# Designing a minibinder against Peptidase M24

How can a small protein cover a greasy surface that has charges scattered around it? This site on Peptidase M24 from Cupriavidus necator poses that problem: its helices display alanine, methionine and isoleucine beside acidic and basic side chains, which are costly to bury without partners.

Target sequence: MDKPVFDYAARWQRAAALMEQQDVDALLLMKPANLAYFTGDGRPCALALLTRTLHCVVAVPACDLASIRRTSVATELRSFQSEVEMFHGFRDVLKELDLTQATIAIEKNFFDAALYDVFVAHILPKAHVVSATPIVSQLRMLKDVAEMASIKAAAKVADSGMDAVSRALRPGIREIEIAGEAEFAMRKAGAE

Starting binder: GEEEQFKEIVSILKAILEKRRQRMKKMGLSKRLIKKLLYLFADFIAEDNPEIKKELYKFVEKV

The two are predicted to dock like this:
């Protein structure tokens, strides 16, 4: 496969499991890299809320709505014409989802301290606010650990080739015969 | 980021190749045959990922 095919539903399920472990009800994400990780589209000026119940709301500037509809796997899309509308729209989403007093994990290192205070006071005044970093970092690490199975598979195929080389070695053997045995063994191991 | 994760994966794959290179050298295989086998290993390891194949080929070329 030339490009990785990401399973966003699986990413959401793993995020929900970590949220449950840490008593978090939803992730609020604004960093483009994290938006891309969870939804497939990490454009700037967007906001994502991913709930423990696997509902994903993405809000974007109105001019971006048509394009993000084609690229994002979010379960619900919203639009706004200003940052004030974005924050108020998010507050409305929390009310609709019954999350106004929930534990919400946010990307605290995305804001300077003054912006953080304003954001929390006006958008999340009754919520229990925690950092999203422990959950997001752990998910990014789990992705790396899941890729270890692919690396282990590569080592196993290479070992099949090495075993074939070792078995084929004898006085007078031609190099093309050794290479042929290795290639055959690796093709056979990889076909399974 | 993603660039650092890619570099880490490539580094691990290069170590897989280097370990096999050292074993083949101990077996007494010619440098020409070792290089041919390393290219073959790189092909199977990279599968359909052209970015990984490119990096592994660069490594094998310098062996």
């Amino acid at each position: 496969m030339d490009k990785p095919v990401f399973d966003y539903a699986a990413r959401w399920q793993r995020a929900a499991a970590l949220m449950e472990q840490q008593d978090v009800d939803a992730l609020l994400l604004m960093k483009p890299a994290n938006l891309a990780y969870f939804t497939g589209d990490g454009r700037p000026c967007a906001l994502a809320l991913l709930t423990r119940t696997l509902h994903c709301v993405v809000a974007v500037p109105a001019c971006d709505l048509a394009s993000i509809r084609r690229t994002s796997v979010a379960t619900e899309l919203r639009s706004f014409q200003s940052e004030v509308e974005m924050f108020h729209g998010f507050r409305d989403v929390l009310k609709e989802l019954d999350l106004t007093q929930a534990t919400i994990a946010i990307e605290k290192n995305f804001f300077d301290a003054a912006l953080y205070d304003v954001f929390v006071a006006h958008i999340l005044p009754k919520a229990h606010v925690v950092s999203a970093t422990p959950i997001v970092s752990q998910l990014r690490m789990l992705k790396d650990v899941a890729e270890m199975a692919s690396i282990k598979a590569a080592a196993k195929v290479a070992d099949s080739g090495m075993d074939a080389v070792s078995r084929a070695l004898r006085p007078g053997i031609r190099e093309i015969e050794i290479a042929g045995e290795a290639e055959f063994a690796m093709r056979k191991a990889g076909a399974e | 980021g993603e660039e650092e994760q890619f570099k880490e994966i490539v580094s691990i794959l290069k170590a897989i190749l280097e370990k096999r290179r050292q074993r083949m050298k101990k077996m007494g295989l010619s440098k020409r045959l070792i290089k041919k086998l390393l290219y073959l290993f790189a092909d199977f390891i990279a599968e359909d990922n052209p970015e990984i194949k490119k990096e592994l080929y660069k490594f094998v070329e310098k062996v």

All structures and outcomes here are computed rather than measured, with each effect reflecting a model's assessment of the predicted interface. Each candidate is compared with the baseline, the best design so far, and mutations are always in the binder.

## The connecting loop and its flanks

Q: What does L29K/L33A do, in the loop and early helix 2?

A: The candidate is predicted to bind worse and is dropped. Binder L29 rested against target L169, and binder L33 against target E175 and I178. The mutant cannot be placed reliably, so lost nonpolar contact is only a plausible cause.

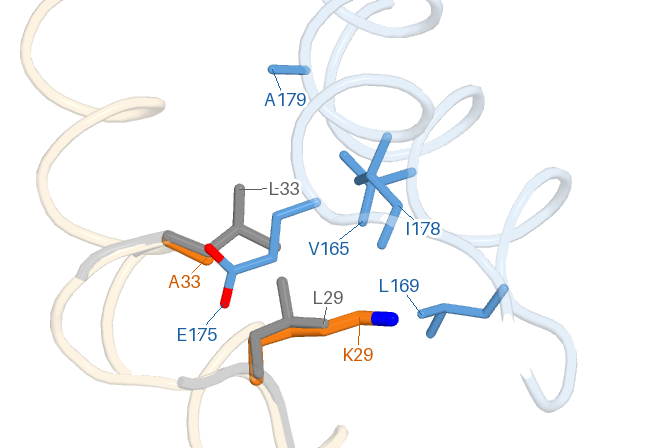
L29K/L33A overlaid on the baseline pose near target L169, E175 and I178, with old side chains gray, new ones orange and target residues blue. The close-ups each come from a single predicted structure, whose polar contacts are dashed; the text follows the consensus of the predictions, so the two can differ.

Q: How does M27L, at the end of helix 1, fare?

A: It is predicted to be tolerated, with no real gain, so M27 stays. Methionine reached target M162, S166 and L169, whereas the shorter leucine meets only L169. Binder L40 also leaves target A182, at no evident cost.

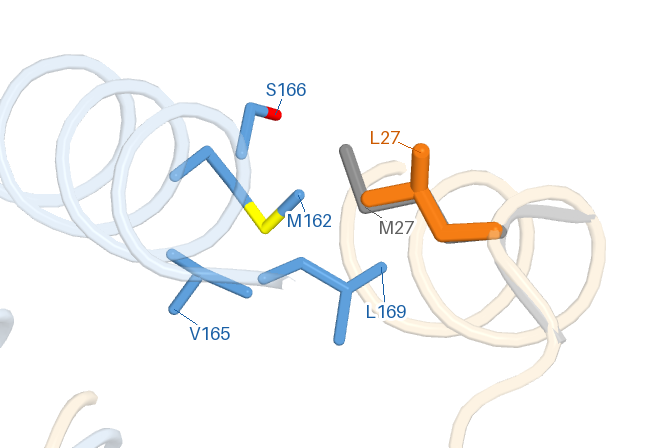
M27L beside target M162, S166 and L169, with the old binder overlaid on the new pose.

Q: What if R23Y/L37F puts an aromatic ring on each helix?

A: Predicted affinity falls, and the baseline stands. Binder R23 formed a salt bridge with target D159 and lay against M162, while binder L37 touched target V165 and A179. The new arrangement is uncertain; a lost charge pair or crowding could be responsible.

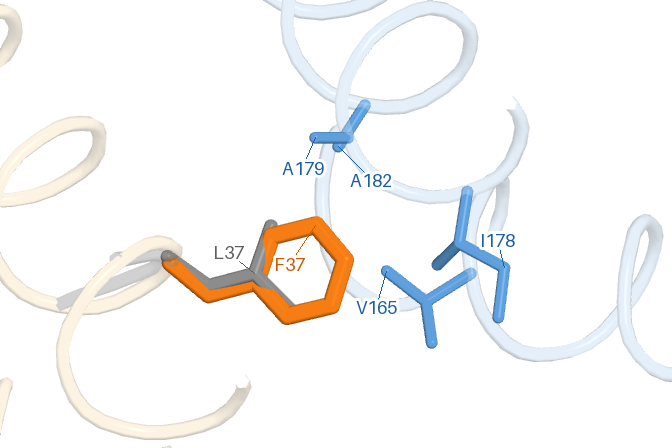
L37F overlaid on the baseline pose, near target V165, I178, A179 and A182.

Q: What comes of two loop mutations, S30Y/D48M?

A: The predicted effect is negative, so neither is kept. Binder S30 hydrogen-bonded to target E175, while binder D48 had no lasting partner. Tyrosine may fit poorly in serine's place, but there is no dependable pose to check.

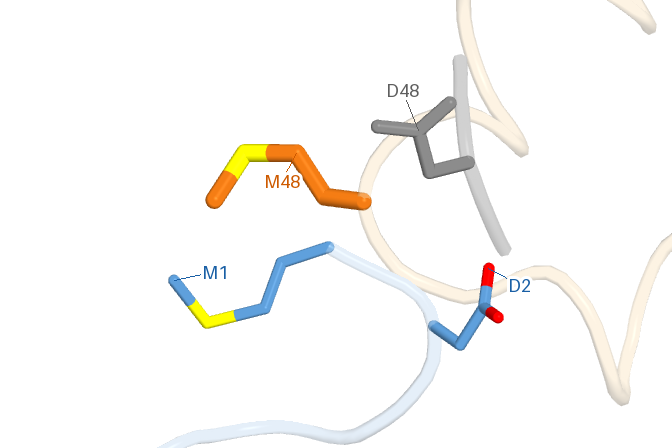
D48M overlaid on the baseline pose, near target M1 and D2.

## Along helix 1

Q: What happens when I12W/I45V enlarges a side chain on helix 1 and trims one on helix 2?

A: Predicted affinity holds about steady, and the pair is not adopted. Binder position 12 moves from target I151 to K152 and A155, and position 45 from target A154 to A155. The binder shifts, gaining contacts with target L142 and M148 while losing others, which may even out.

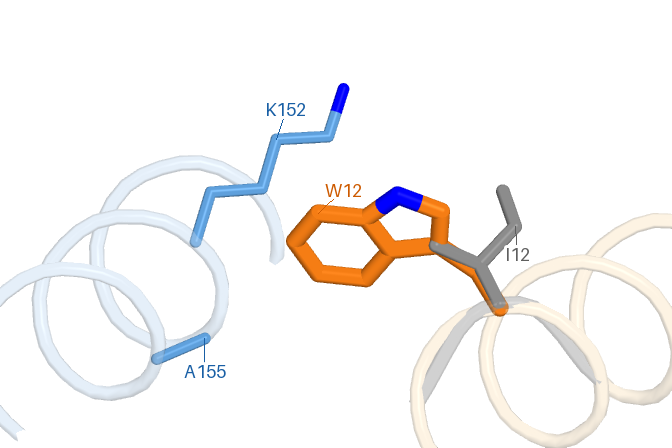
I12W beside target K152 and A155, with the old binder overlaid on the new pose.

Q: How about M24D, late in helix 1?

A: This mutation is predicted to be damaging and is discarded. Binder M24 nestled against target M162. No trustworthy pose emerges, but a short, charged aspartate probably makes a poor neighbor for that nonpolar side chain.

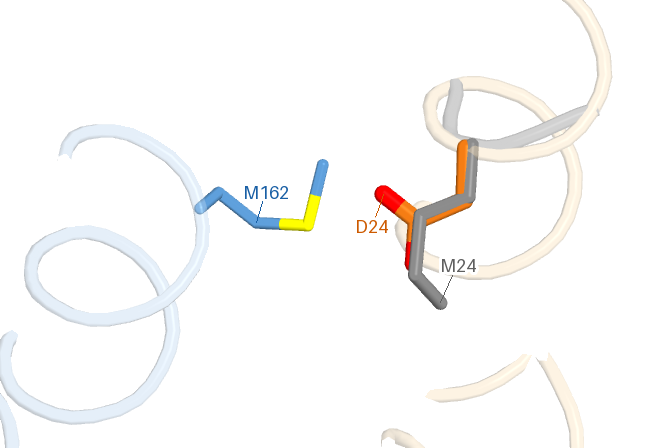
M24D overlaid on the baseline pose, beside target M162.

Q: And R20F, one turn earlier?

A: The predicted effect is roughly neutral, and R20 remains. Arginine paired with target D159 and touched M162; phenylalanine lies on target A158 and M162 in a shifted pose. Nonpolar packing may compensate for the missing salt bridge.

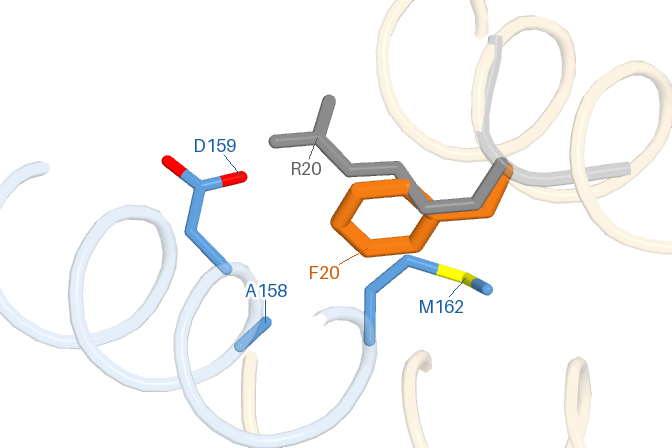
R20F near target A158, D159 and M162, with the old binder overlaid on the new pose.

## Helix 1 and the turn into helix 2

Q: What follows from I9V/L33V, which shortens a side chain in each helix?

A: Predicted affinity decreases, leaving the baseline in place. Binder I9 only grazed target E147, whereas binder L33 leaned on target E175 and I178. The mutant's placement is unresolved, but valine, like alanine earlier, may be too short at position 33.

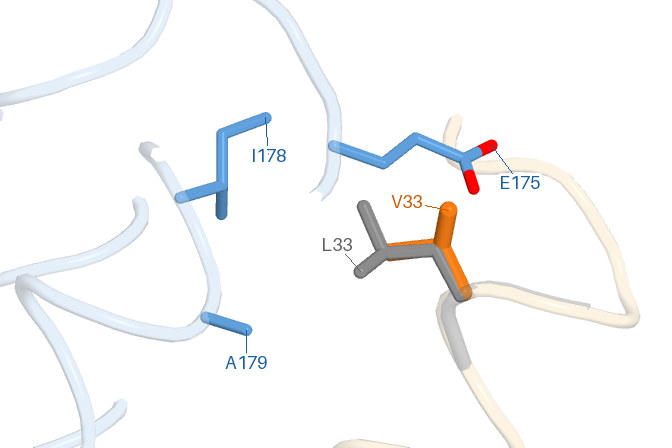
L33V overlaid on the baseline pose, near target E175, I178 and A179.

Q: What about L13H/L33F, again one mutation per helix?

A: This candidate is predicted to bind better and becomes the baseline. Binder H13 skims target A154 as leucine did, and binder F33 retains target E175 and I178. Elsewhere, binder F41 gains target A158, while the S30 hydrogen bond and contacts with target V157 and A182 disappear. The ring may cover its patch more fully, though neither mutation is tested alone.

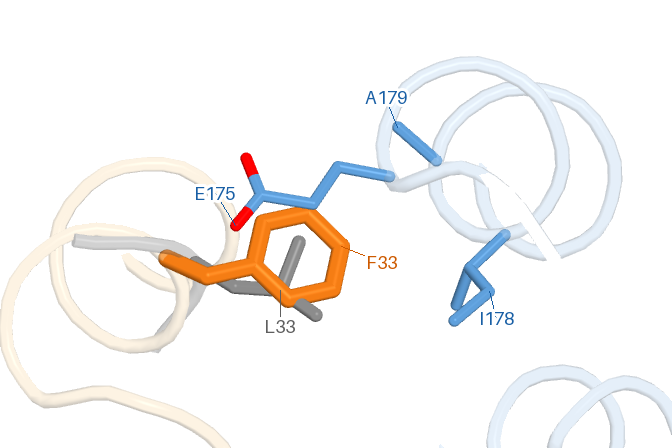
L33F near target E175, I178 and A179, with the old binder overlaid on the new pose.

Q: Where does E3D/F33H, near the start of each helix, lead?

A: Predicted affinity falls sharply, and both mutations are rejected. Binder E3 had no consistent target contact, so suspicion rests on position 33. Polar histidine may suit target I178 poorly, although the model gives no clear pose to support this.

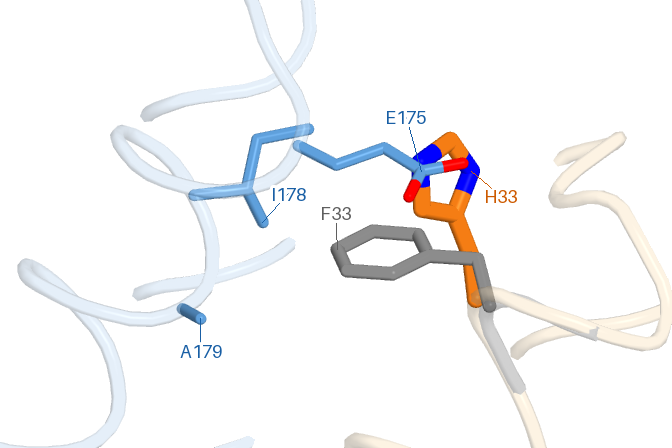
F33H overlaid on the baseline pose, near target E175, I178 and A179.

Q: What if I16R/L29K adds positive charges to helix 1 and the loop?

A: The candidate is predicted to bind far worse and is set aside. Binder I16 covered target A154 and A155, and binder L29 met target L169. Those side chains offer a charge no partner, a likely problem, though the mutant's position cannot be established.

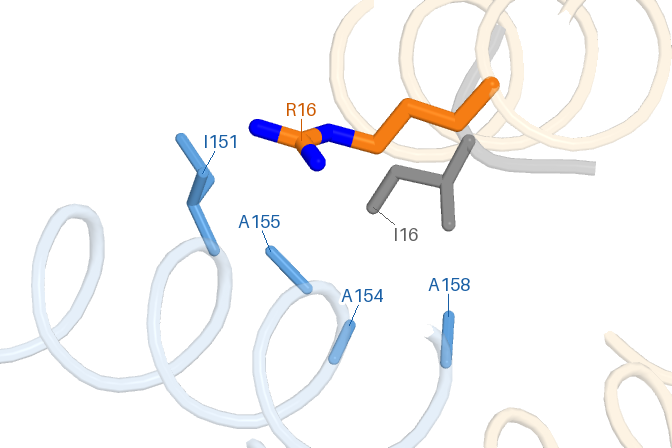
I16R overlaid on the baseline pose, near target I151, A154, A155 and A158.

## Across the two helical faces

Q: How does Q5R/I9K, adding positive charges early in helix 1, turn out?

A: Predicted affinity rises, and both mutations carry forward. Binder Q5 touched target F6 and A36, hydrogen-bonding to Y8 and the A36 backbone; arginine instead forms a salt bridge with target D144. Binder position 9 leaves target F6 and brushes E147 and I151. The nearby acids may favor positive charge here.

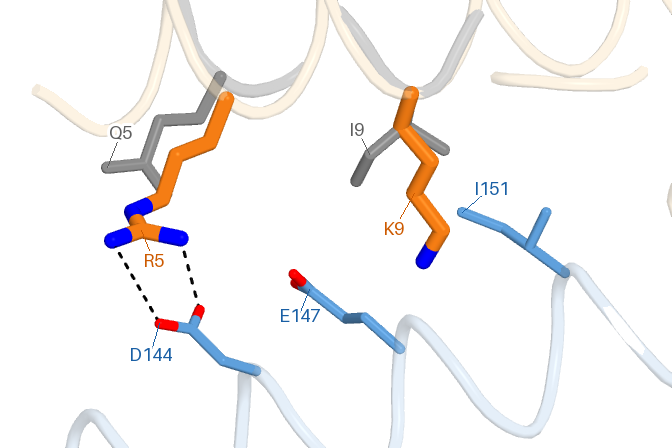
Q5R/I9K near target D144, E147 and I151, with the old binder overlaid on the new pose.

Q: What does M27L do at the end of helix 1 in this baseline?

A: It is now predicted to be advantageous and is kept. Methionine contacted target M162 and S166, while leucine contacts S166 and L169. That exchange hardly explains the gain, and the earlier neutral result suggests that the effect depends on the surrounding sequence.

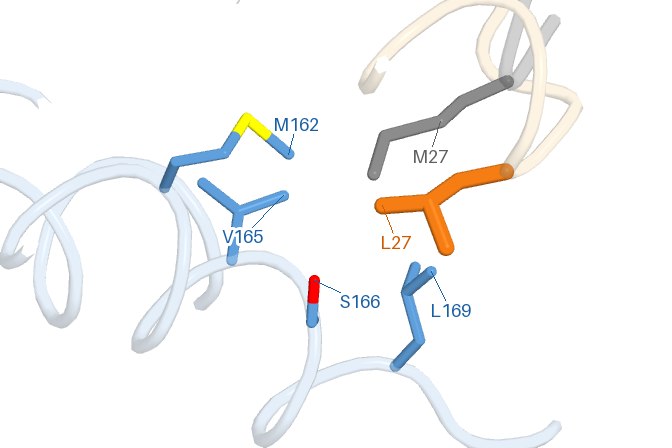
M27L beside target M162, V165, S166 and L169.

Q: What happens when F33M/F44I replaces two rings on helix 2?

A: Predicted affinity decreases, so both phenylalanines stay. Binder position 33 still meets target E175 and I178, and position 44 still meets target E183, M186 and R187. Binder E47 even gains a salt bridge to target R187. The contacts do not explain this loss.

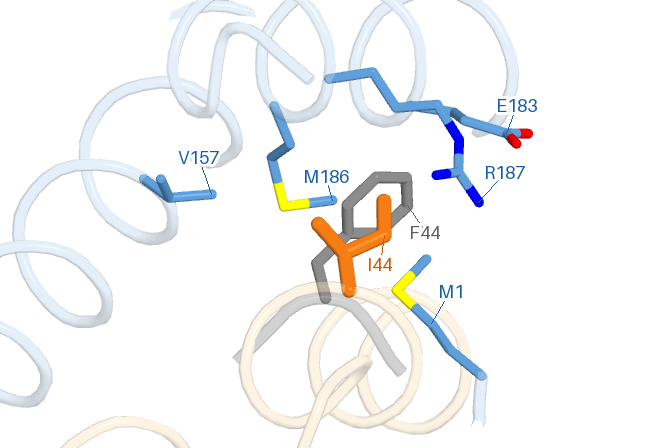
F44I near target V157, E183, M186 and R187.

Q: What is the effect of I12L/R20Q, in the middle of helix 1?

A: Predicted affinity increases, and the pair joins the baseline. Binder L12 keeps target I151. Binder Q20 still lies against target A158 and M162, but a hydrogen bond to D159 replaces arginine's salt bridge and its bond to the A155 backbone. Binder K19 now pairs with target D159, and binder L27 reaches target M162. These gains may outweigh binder L37 leaving target V165 and binder R5 approaching the like-charged target R11.

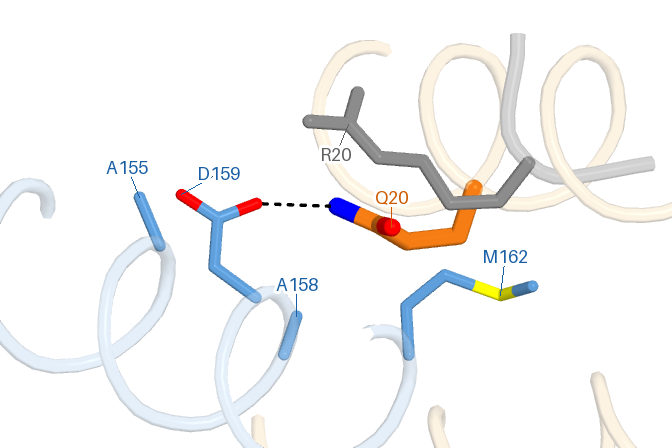
R20Q beside target A155, A158, D159 and M162.

## The whole interface

The best design carries Q5R/I9K/I12L/L13H/R20Q/M27L/L33F. It is predicted to bind far better than the start, with a confidently modelled interface.

Final binder: GEEERFKEKVSLHKAILEKQRQRMKKLGLSKRFIKKLLYLFADFIAEDNPEIKKELYKFVEKV

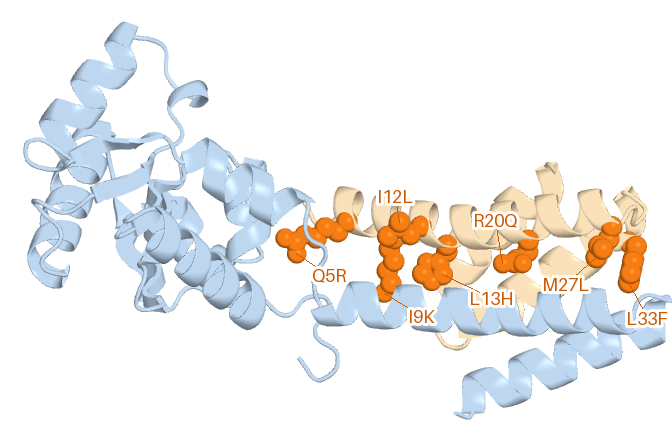
The final complex, with the target pale blue, the binder pale orange and side chains that differ from the start as orange spheres.

The predictions favor a nonpolar face spanning both binder helices. On helix 1, L12 and I16 cover target I151, A154 and A155, while binder M24, L27 and loop residue L29 cover the stretch from target M162 to L169. On helix 2, phenylalanines at 33, 41 and 44 lie against target I178, M162 and M186 respectively, supported by binder L37, L40 and I45.

Around this face, the favored design meets the target's acids with polar or basic side chains: binder K19, Q20 and R23 at target D159, and binder R32 at target E175. Positive charges at binder positions 5 and 9 are favored as a pair, while position 20 needs no charge.

The predictions argue against aspartate at binder position 24. With less certainty, because these mutations come in pairs, they also discourage charges at 16 and 29, small or polar residues at 33, and introducing rings at 23 and 37 together.